Engineer: The site on this target, a polymerase beta domain protein from Candidatus Gottesmanbacteria, sets exposed aromatic rings beside a cluster of aspartates. How does a small helical binder satisfy both an oily surface and a charged one?

The target sequence is MIPSIPLNVQAVVDQIITNYKPQRIILFGSHAEGHATPDSDYDLFMVKDTSGTITKRQYDVWKSITNWSIPFDFIVYTPEEVTQAKNEGSWFMNHIETKGKILYAN

The starting minibinder is QLDNLSDEDKAFAYLEYLYQDLKRIAKSGDLSDDEFNKLFKEIYEKYKDIIDIVKNDEDLKEFVKYLFKKAYLKWLKRKARQ

This is the structural model for those sequences.
Amino acid sequence: MIPSIPLNVQAVVDQIITNYKPQRIILFGSHAEGHATPDSDYDLFMVKDTSGTITKRQYDVWKSITNWSIPFDFIVYTPEEVTQAKNEGSWFMNHIETKGKILYAN
Amino acid sequence: QLDNLSDEDKAFAYLEYLYQDLKRIAKSGDLSDDEFNKLFKEIYEKYKDIIDIVKNDEDLKEFVKYLFKKAYLKWLKRKARQ
Repeated sequence: MIPSIPLNVQAVVDQIITNYKPQRIILFGSHAEGHATPDSDYDLFMVKDTSGTITKRQYDVWKSITNWSIPFDFIVYTPEEVTQAKNEGSWFMNHIETKGKILYAN
Repeated sequence: QLDNLSDEDKAFAYLEYLYQDLKRIAKSGDLSDDEFNKLFKEIYEKYKDIIDIVKNDEDLKEFVKYLFKKAYLKWLKRKARQ
């Protein structure tokens, strides 16, 4: 089932797929859970074999899109970081896996 | 060997701290306008230090402006709901 997201949000997701080329994009947070408010970010979790700090990865995603009026929050893990977070019982990773909505999977 | 990191890598490590602070104050409902503006300015002054590190990276400058704009708009929207 494809989550219902606005067309302008889908267009940004399509740019990320085309230009940044992550392995996965998962919507999480209030928009995924159905209780978003007007000031809620679209929280996107991504998997990509990349490097650098969390903010550097956010910058790389930001460079891949052209619409910055929509409030996104990007979180990017590497496949190894996903595996490690699952092995450690990470609450965040469990939340993504149980409450997230898959928008894209390679 | 500790200085193997590029100036860009150092700037992003520092920016990570500033961005967390920026998000925190943007979500605060208890700050007066004067308190928010003071804290926002303090964070902006630290941002100028990052610019010195990276020098001529215009994309990074625009990205940091984007982060500040997003935080300010989030604070305005929260304040308007009160």

Analyst: Its first and third helices face the site. Every structure and effect here is predicted by a model, with no binding measured. Each mutant is built on and compared with the reference, the best design so far.

Engineer: Take tyrosine in place of Phe12, phenylalanine in place of Tyr66, alanine in place of Arg78 and histidine in place of Arg81. What do those binder residues touch?

Analyst: On the target, Phe12 rests against Thr55, Lys56 and Tyr59, and Tyr66 against Trp62 and Trp68. Arg78 grazes Asp39, which pairs with Arg81. Predicted affinity falls sharply, and the mutant has no reliable placement. Disturbing aromatic and ionic contacts together may be too much.

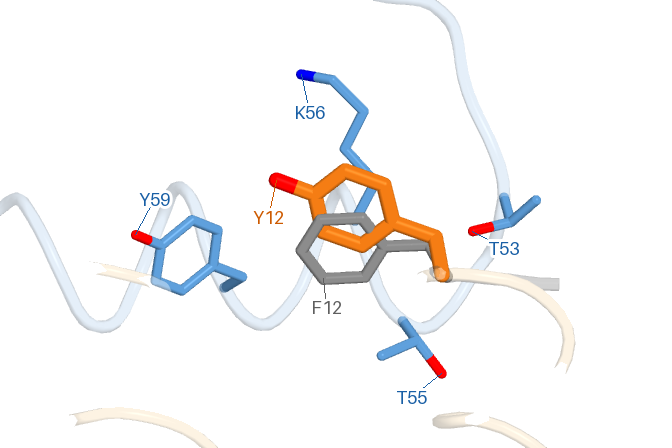
Tyrosine in place of Phe12 near target Thr55, Lys56 and Tyr59, with the old side chain gray, the new orange and the target blue. In every panel, a dashed line is a polar contact in that particular model; the text goes by what most predictions agree on, which may be fewer bonds.

Engineer: What about glutamine in place of Glu16, aspartate in place of Lys23, glutamate in place of Asp59 and alanine in place of Arg78?

Analyst: Glu16 skims target Thr53, Ile54 and Thr55. Lys23 pairs with target Asp73, Asp59 lies against target Tyr59, and Arg78 is peripheral. Computed binding goes down, leaving the pose uncertain. An aspartate facing target Asp73 could turn attraction into repulsion.

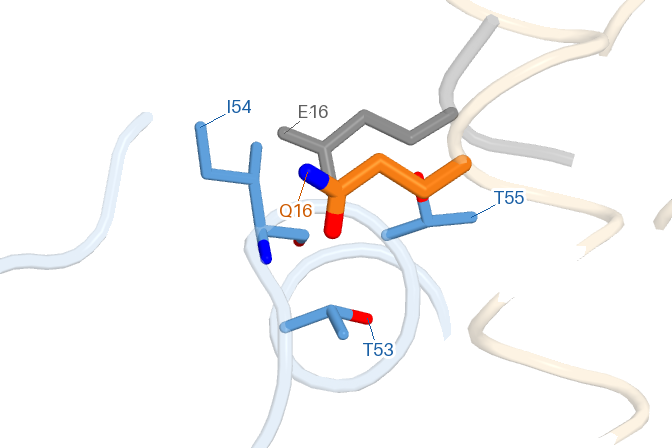
Glutamine in place of Glu16, beside target Thr53, Ile54 and Thr55.

Engineer: Suppose glutamine in place of Glu16 comes with glutamate in place of Tyr19, tyrosine in place of Leu60 and leucine in place of Lys70.

Analyst: Like Glu16, Tyr19 makes only light contact, with target Thr55, Gln58 and Asp73. Leu60's backbone hydrogen-bonds to target Tyr59, and Lys70 to the backbone of target Phe72. This mutant badly underperforms in silico and finds no dependable pose. Leucine's side chain cannot donate a hydrogen bond, which is one possible cause.

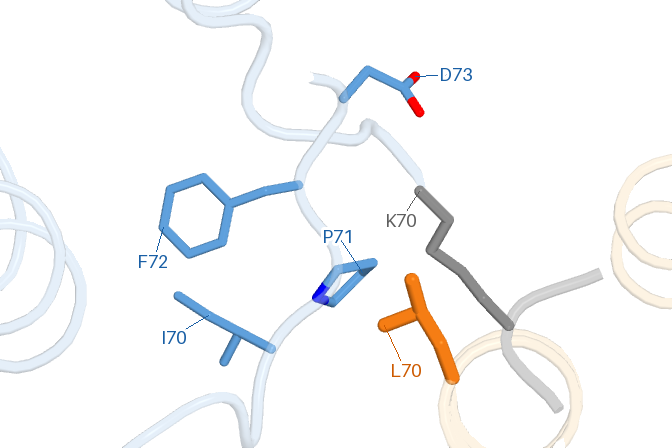
Leucine in place of Lys70, near target Pro71, Phe72 and Asp73.

Engineer: And leucine in place of Glu8, valine in place of Leu60, leucine in place of Glu62 and proline in place of Arg78?

Analyst: Glu8 brushes target Lys56, and Glu62 leans on target Trp62. Leu60 and Arg78 sit by target Tyr59 and Asp39. Predicted affinity falls, with no trustworthy arrangement to inspect. Proline may disrupt the third helix, though nothing isolates it.

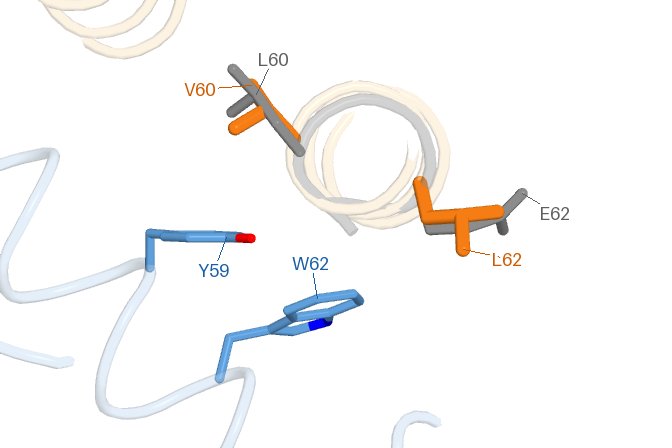
Valine in place of Leu60 and leucine in place of Glu62, by target Tyr59 and Trp62.

Engineer: How about arginine in place of Glu8, aspartate in place of Glu16, tyrosine in place of Phe63 and tryptophan in place of Arg78?

Analyst: Three are marginal contacts, but Phe63 nestles among target Thr55, Gln58, Tyr59 and Trp62. Computed binding holds roughly level, so the reference stays. Asp16 hydrogen-bonds to target Thr55, while Tyr63 retains only the aromatic partners. Gains and losses may cancel.

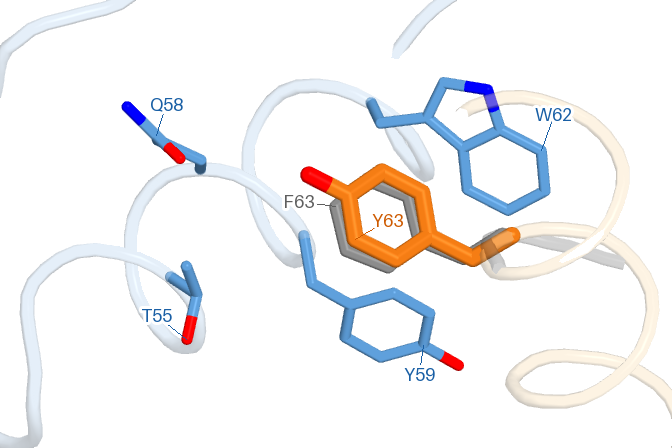
Tyrosine in place of Phe63, among target Thr55, Gln58, Tyr59 and Trp62.

Engineer: Consider aspartate in place of Glu16, aspartate in place of Asn37 and lysine in place of Glu62.

Analyst: Glu16 only skims the target, Asn37 has no steady contact, and Glu62 lies on target Trp62. The mutant outperforms in silico and becomes the reference. Asp16 hydrogen-bonds to target Thr53 and Thr55, including the latter's backbone. Binder Tyr19 gains a hydrogen bond to target Gln58, and Lys62 stays on the tryptophan. The shorter acid plausibly fits the threonines better, but all three edits share the credit.

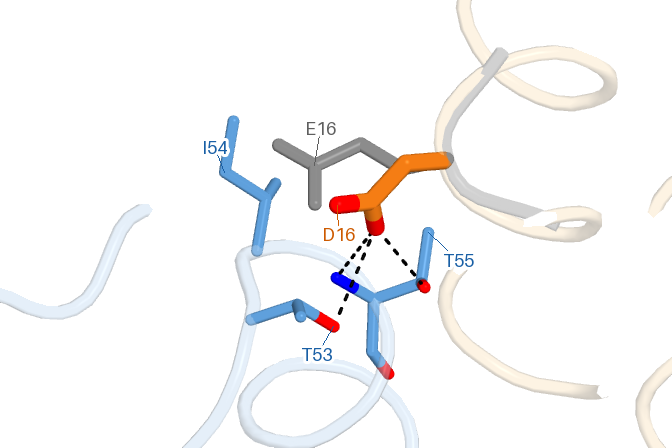
Aspartate in place of Glu16, beside target Thr53, Ile54 and Thr55.

Engineer: What does arginine in place of Lys70 do alone?

Analyst: Lys70 bonds to the backbone of target Phe72. Predicted affinity rises, and this edit is carried forward. Arg70 keeps that bond, lies against target Pro71 and forms salt bridges with target Asp41 and Asp73. Binder Lys74 and Lys77 gain bridges to those acids, while Lys23 and Arg81 lose theirs. Arginine's broad guanidinium group probably spans the acids better than lysine's amine.

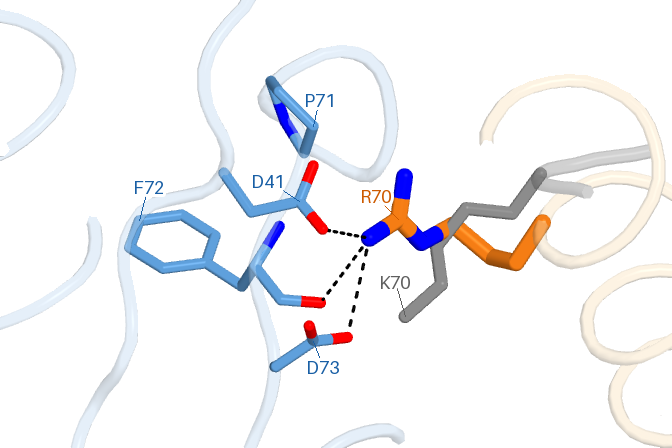
Arginine in place of Lys70, with target Asp41, Pro71, Phe72 and Asp73.

Engineer: Then tryptophan in place of Phe12, methionine in place of Tyr66 and tyrosine in place of Arg70?

Analyst: Phe12 covers target Thr55, Lys56 and Tyr59, Tyr66 meets both target tryptophans, and Arg70 links the acids. Computed binding goes down steeply. Trp12 adds target Thr53, but Met66 loses target Trp62, and Tyr70 turns to target Trp68. Binder Lys74 and Lys77 also lose salt bridges, suggesting that the charged network unravels.

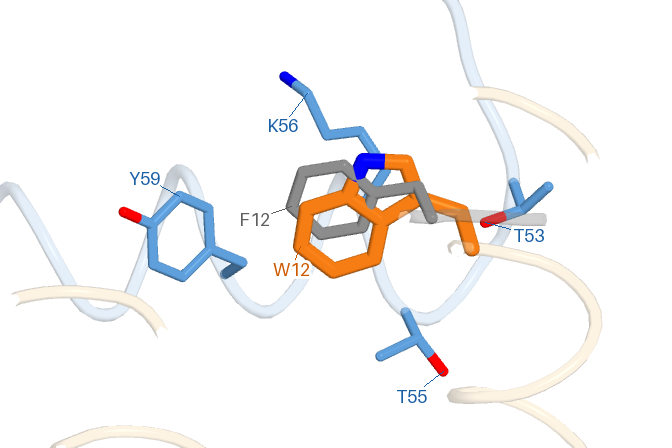
Tryptophan in place of Phe12, near target Thr53, Thr55, Lys56 and Tyr59.

Engineer: What happens with just histidine in place of Phe63?

Analyst: Phe63 sits against target Gln58, Tyr59 and Trp62. Predicted affinity falls a long way, and no convincing pose emerges. Histidine is smaller and more polar, so this spot seems to need a larger, oilier ring.

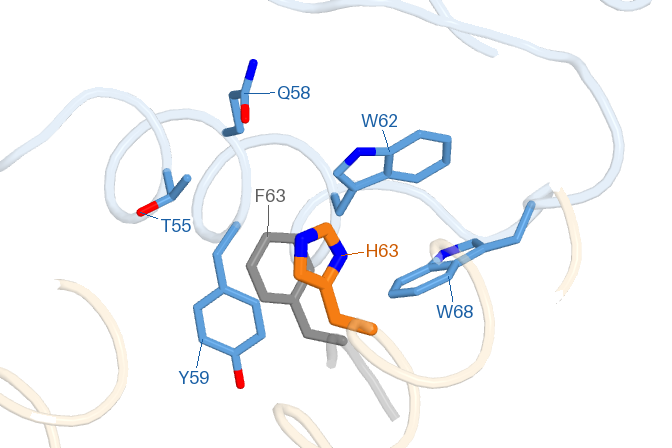
Histidine in place of Phe63, with target Gln58, Tyr59, Trp62 and Trp68.

Engineer: Take serine in place of Asp16, lysine in place of Asp49 and arginine in place of Lys77.

Analyst: Asp16 bonds to both target threonines, and Asp49 has no steady partner. Lys77 bonds to the backbone of target Asp39 and pairs with target Asp41. In silico, the mutant underperforms heavily. Ser16 bonds only to target Thr55, and Arg77 merely rests on target Asp39. Either loss could matter, and keeping a positive charge does not guarantee keeping a salt bridge.

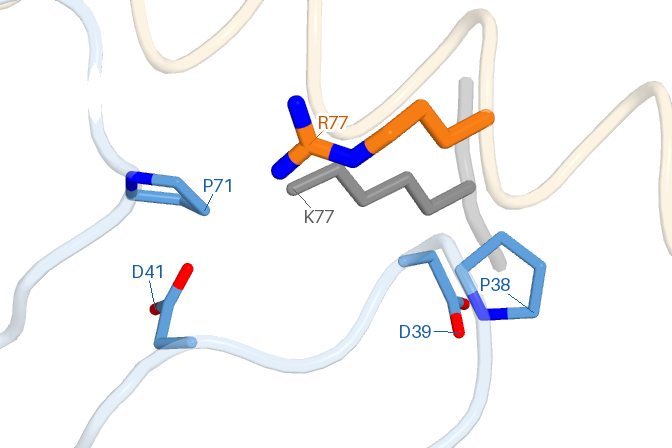
Arginine in place of Lys77, near target Asp39, Asp41 and Pro71.

Engineer: What of valine in place of Ala13, alanine in place of Leu15, methionine in place of Ile53 and glutamine in place of Lys77?

Analyst: Ala13 and Ile53 lack steady target contacts, Leu15 touches target Thr55, and Lys77 holds target Asp39 and Asp41. Computed binding goes far down. Ala15 still reaches the threonine, but neutral Gln77 only grazes target Asp39. The lost salt bridge is a likely contributor.

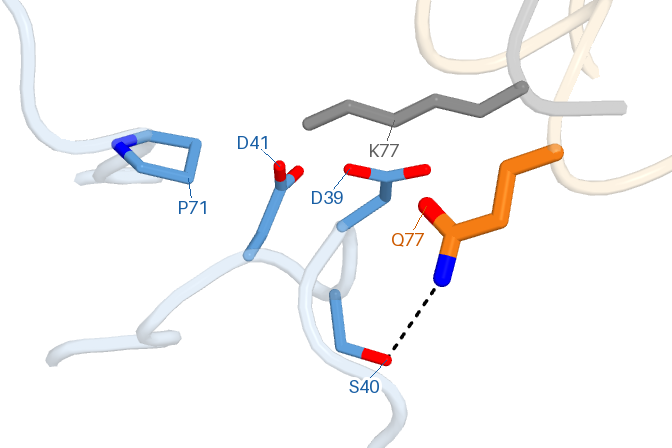
Glutamine in place of Lys77, near target Asp39, Ser40 and Asp41.

Engineer: And tyrosine in place of Arg70 by itself?

Analyst: Arg70 ties target Asp41 to Asp73 and contacts target Pro71 and Phe72. There is a large fall in predicted affinity. Tyr70 still touches the proline and hydrogen-bonds to target Asp41, but forms no salt bridge. A neutral hydroxyl appears to be a poor substitute for charge here.

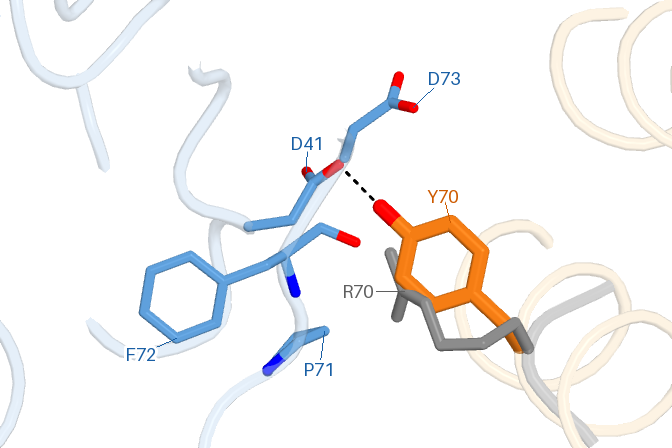
Tyrosine in place of Arg70, with target Asp41, Pro71, Phe72 and Asp73.

Engineer: How about serine in place of Gln1, isoleucine in place of Ala11, lysine in place of Leu60 and glutamine in place of Leu73?

Analyst: Only Leu60 steadily touches the target, at Tyr59. Computed binding goes up, making this mutant the reference. Lys60 keeps that contact, and binder Arg81 regains its salt bridge with target Asp39. The contacts do not reveal which edit helps.

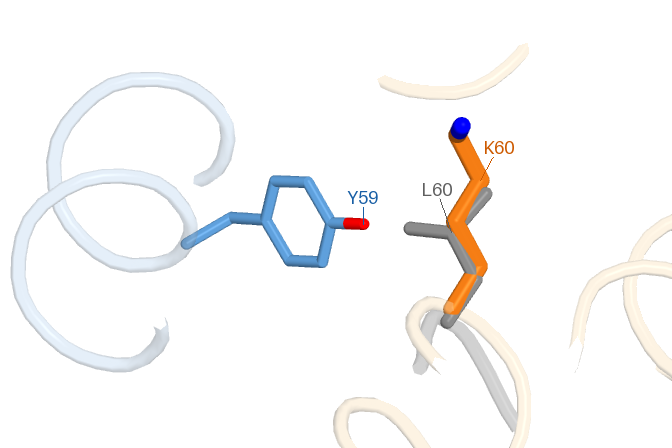
Lysine in place of Leu60, beside target Tyr59.

Engineer: Suppose threonine in place of Glu8, methionine in place of Phe12, glutamate in place of Asp59 and tyrosine in place of Phe63.

Analyst: Glu8 brushes target Lys56. Both phenylalanines and Asp59 surround target Tyr59, and Asp59 also pairs with target Lys63. The mutant underperforms in silico by a wide margin, without a credible pose. Tyr63 was tolerated in other company, so losing the Phe12 ring or lengthening Asp59 may matter more.

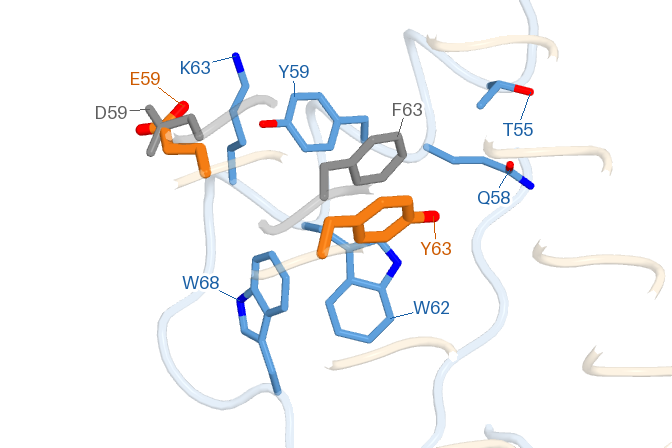
Tyrosine in place of Phe63 and glutamate in place of Asp59, near target Tyr59, Trp62 and Lys63.

Engineer: What about serine in place of Glu8, phenylalanine in place of Tyr19, glutamate in place of Asp57 and phenylalanine in place of Lys62?

Analyst: Glu8 and Asp57 skim target Lys56 and Tyr59, and Lys62 lies on target Trp62. Tyr19 contacts target Ile54 and Thr55 and hydrogen-bonds to target Gln58. Predicted affinity falls steeply, and the placement is unreliable. Removing the Tyr19 hydroxyl could contribute.

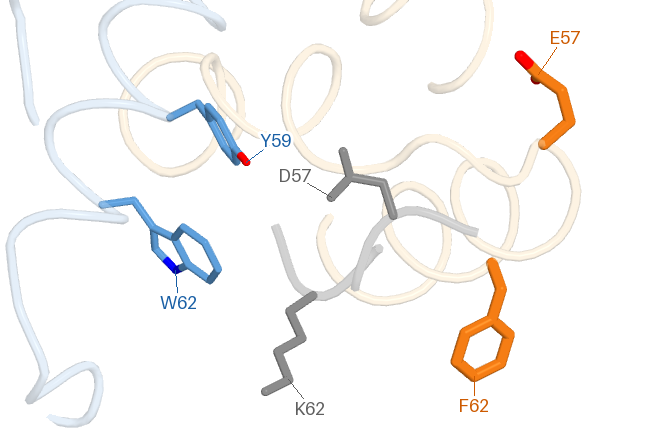
Phenylalanine in place of Lys62 and glutamate in place of Asp57, overlaid on the reference pose near target Tyr59 and Trp62.

Engineer: Take alanine in place of Leu15, leucine in place of Phe40 and asparagine in place of Tyr47.

Analyst: Leu15 touches target Thr55, while the two second-helix aromatics have no steady target contact. Computed binding goes down sharply, and no pose is well supported. Those rings may brace the binder's own fold.

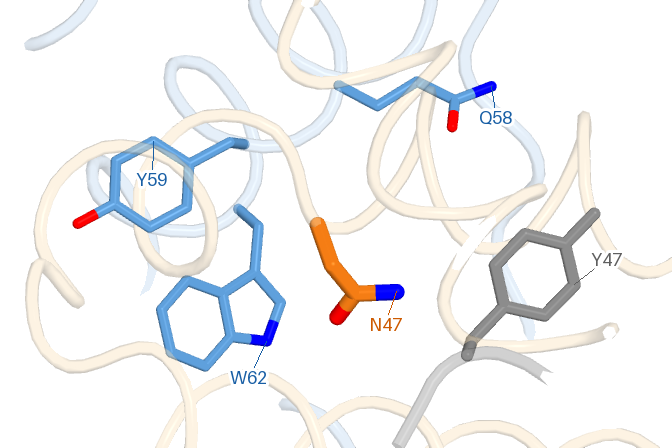
Asparagine in place of Tyr47, overlaid on the reference pose with target Gln58, Tyr59 and Trp62.

Engineer: And alanine in place of Leu15, Lys61 and Arg81, with methionine in place of Lys69?

Analyst: Leu15 meets target Thr55, and Arg81 bonds to target Thr37 and Asp39. Neither lysine has a steady target partner. Predicted affinity is about unchanged, and the reference stands. Ala15 keeps its contact and Ala81 has none, so Arg81's bonds look dispensable in this combination.

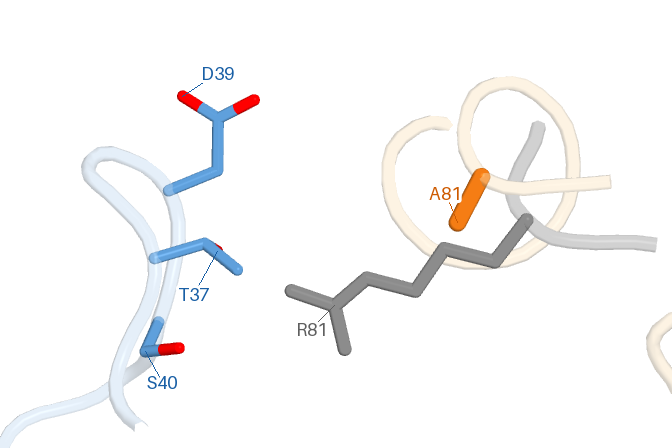
Alanine in place of Arg81, near target Thr37, Asp39 and Ser40.

Engineer: What if alanine in place of Leu15 comes with valine in place of Gly29 and alanine in place of Glu42?

Analyst: Of these, only Leu15 steadily contacts the target, at Thr55. This mutant greatly underperforms in silico. Ala15 loses that contact, but the same edit was tolerated before, so it is an incomplete explanation. Valine may strain a loop that relies on glycine's flexibility.

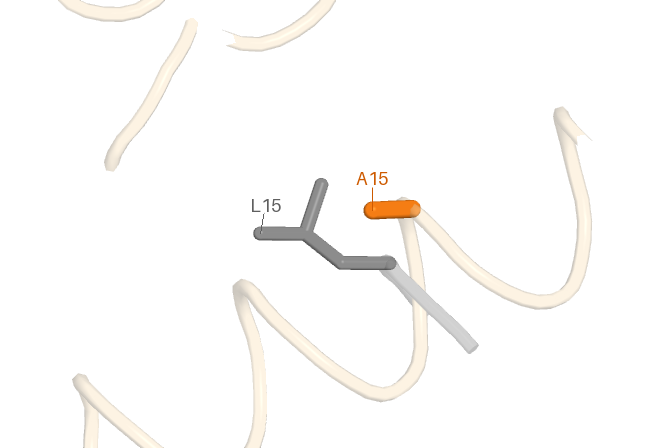
Alanine in place of Leu15, with the reference overlaid on the mutant's pose and no target residue close enough to draw.

Engineer: Which design comes out best overall?

Analyst: The one carrying Ser1, Ile11, Asp16, Asp37, Lys60, Lys62, Arg70 and Gln73. It far outperforms the start in silico, with a confidently modelled interface.

Its sequence is SLDNLSDEDKIFAYLDYLYQDLKRIAKSGDLSDDEFDKLFKEIYEKYKDIIDIVKNDEDKKKFVKYLFKRAYQKWLKRKARQ

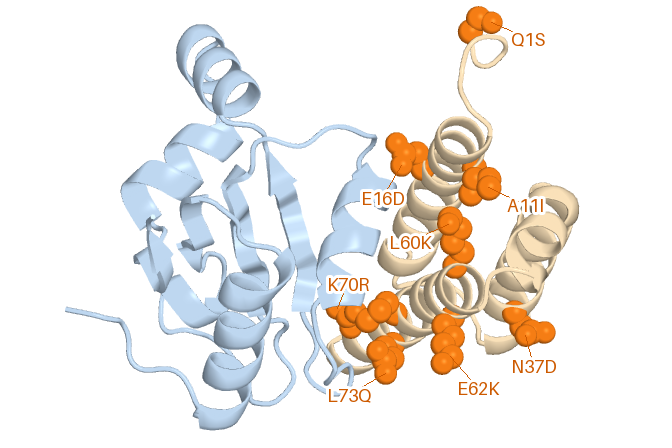
The final complex, with the target pale blue, the binder pale orange and side chains that differ from the start as orange spheres.

Engineer: So what does this target want from a binder?

Analyst: The predictions favor aromatic rings at binder positions 12, 63 and 66, covering target Tyr59, Trp62 and Trp68. Against target Asp39, Asp41 and Asp73 they favor positive side chains: Arg70 above all, supported by Lys74 and Lys77. Between these patches and along their edge, Asp16 hydrogen-bonds to the target threonines, Tyr19 to target Gln58, and Asp59 pairs with target Lys63.

The clearest things to avoid, each shown by a single edit, are histidine at binder position 63 and tyrosine at 70. Grouped edits more tentatively warn against replacing Phe12 or Lys77, putting proline in the third helix, or shrinking the second helix's aromatics.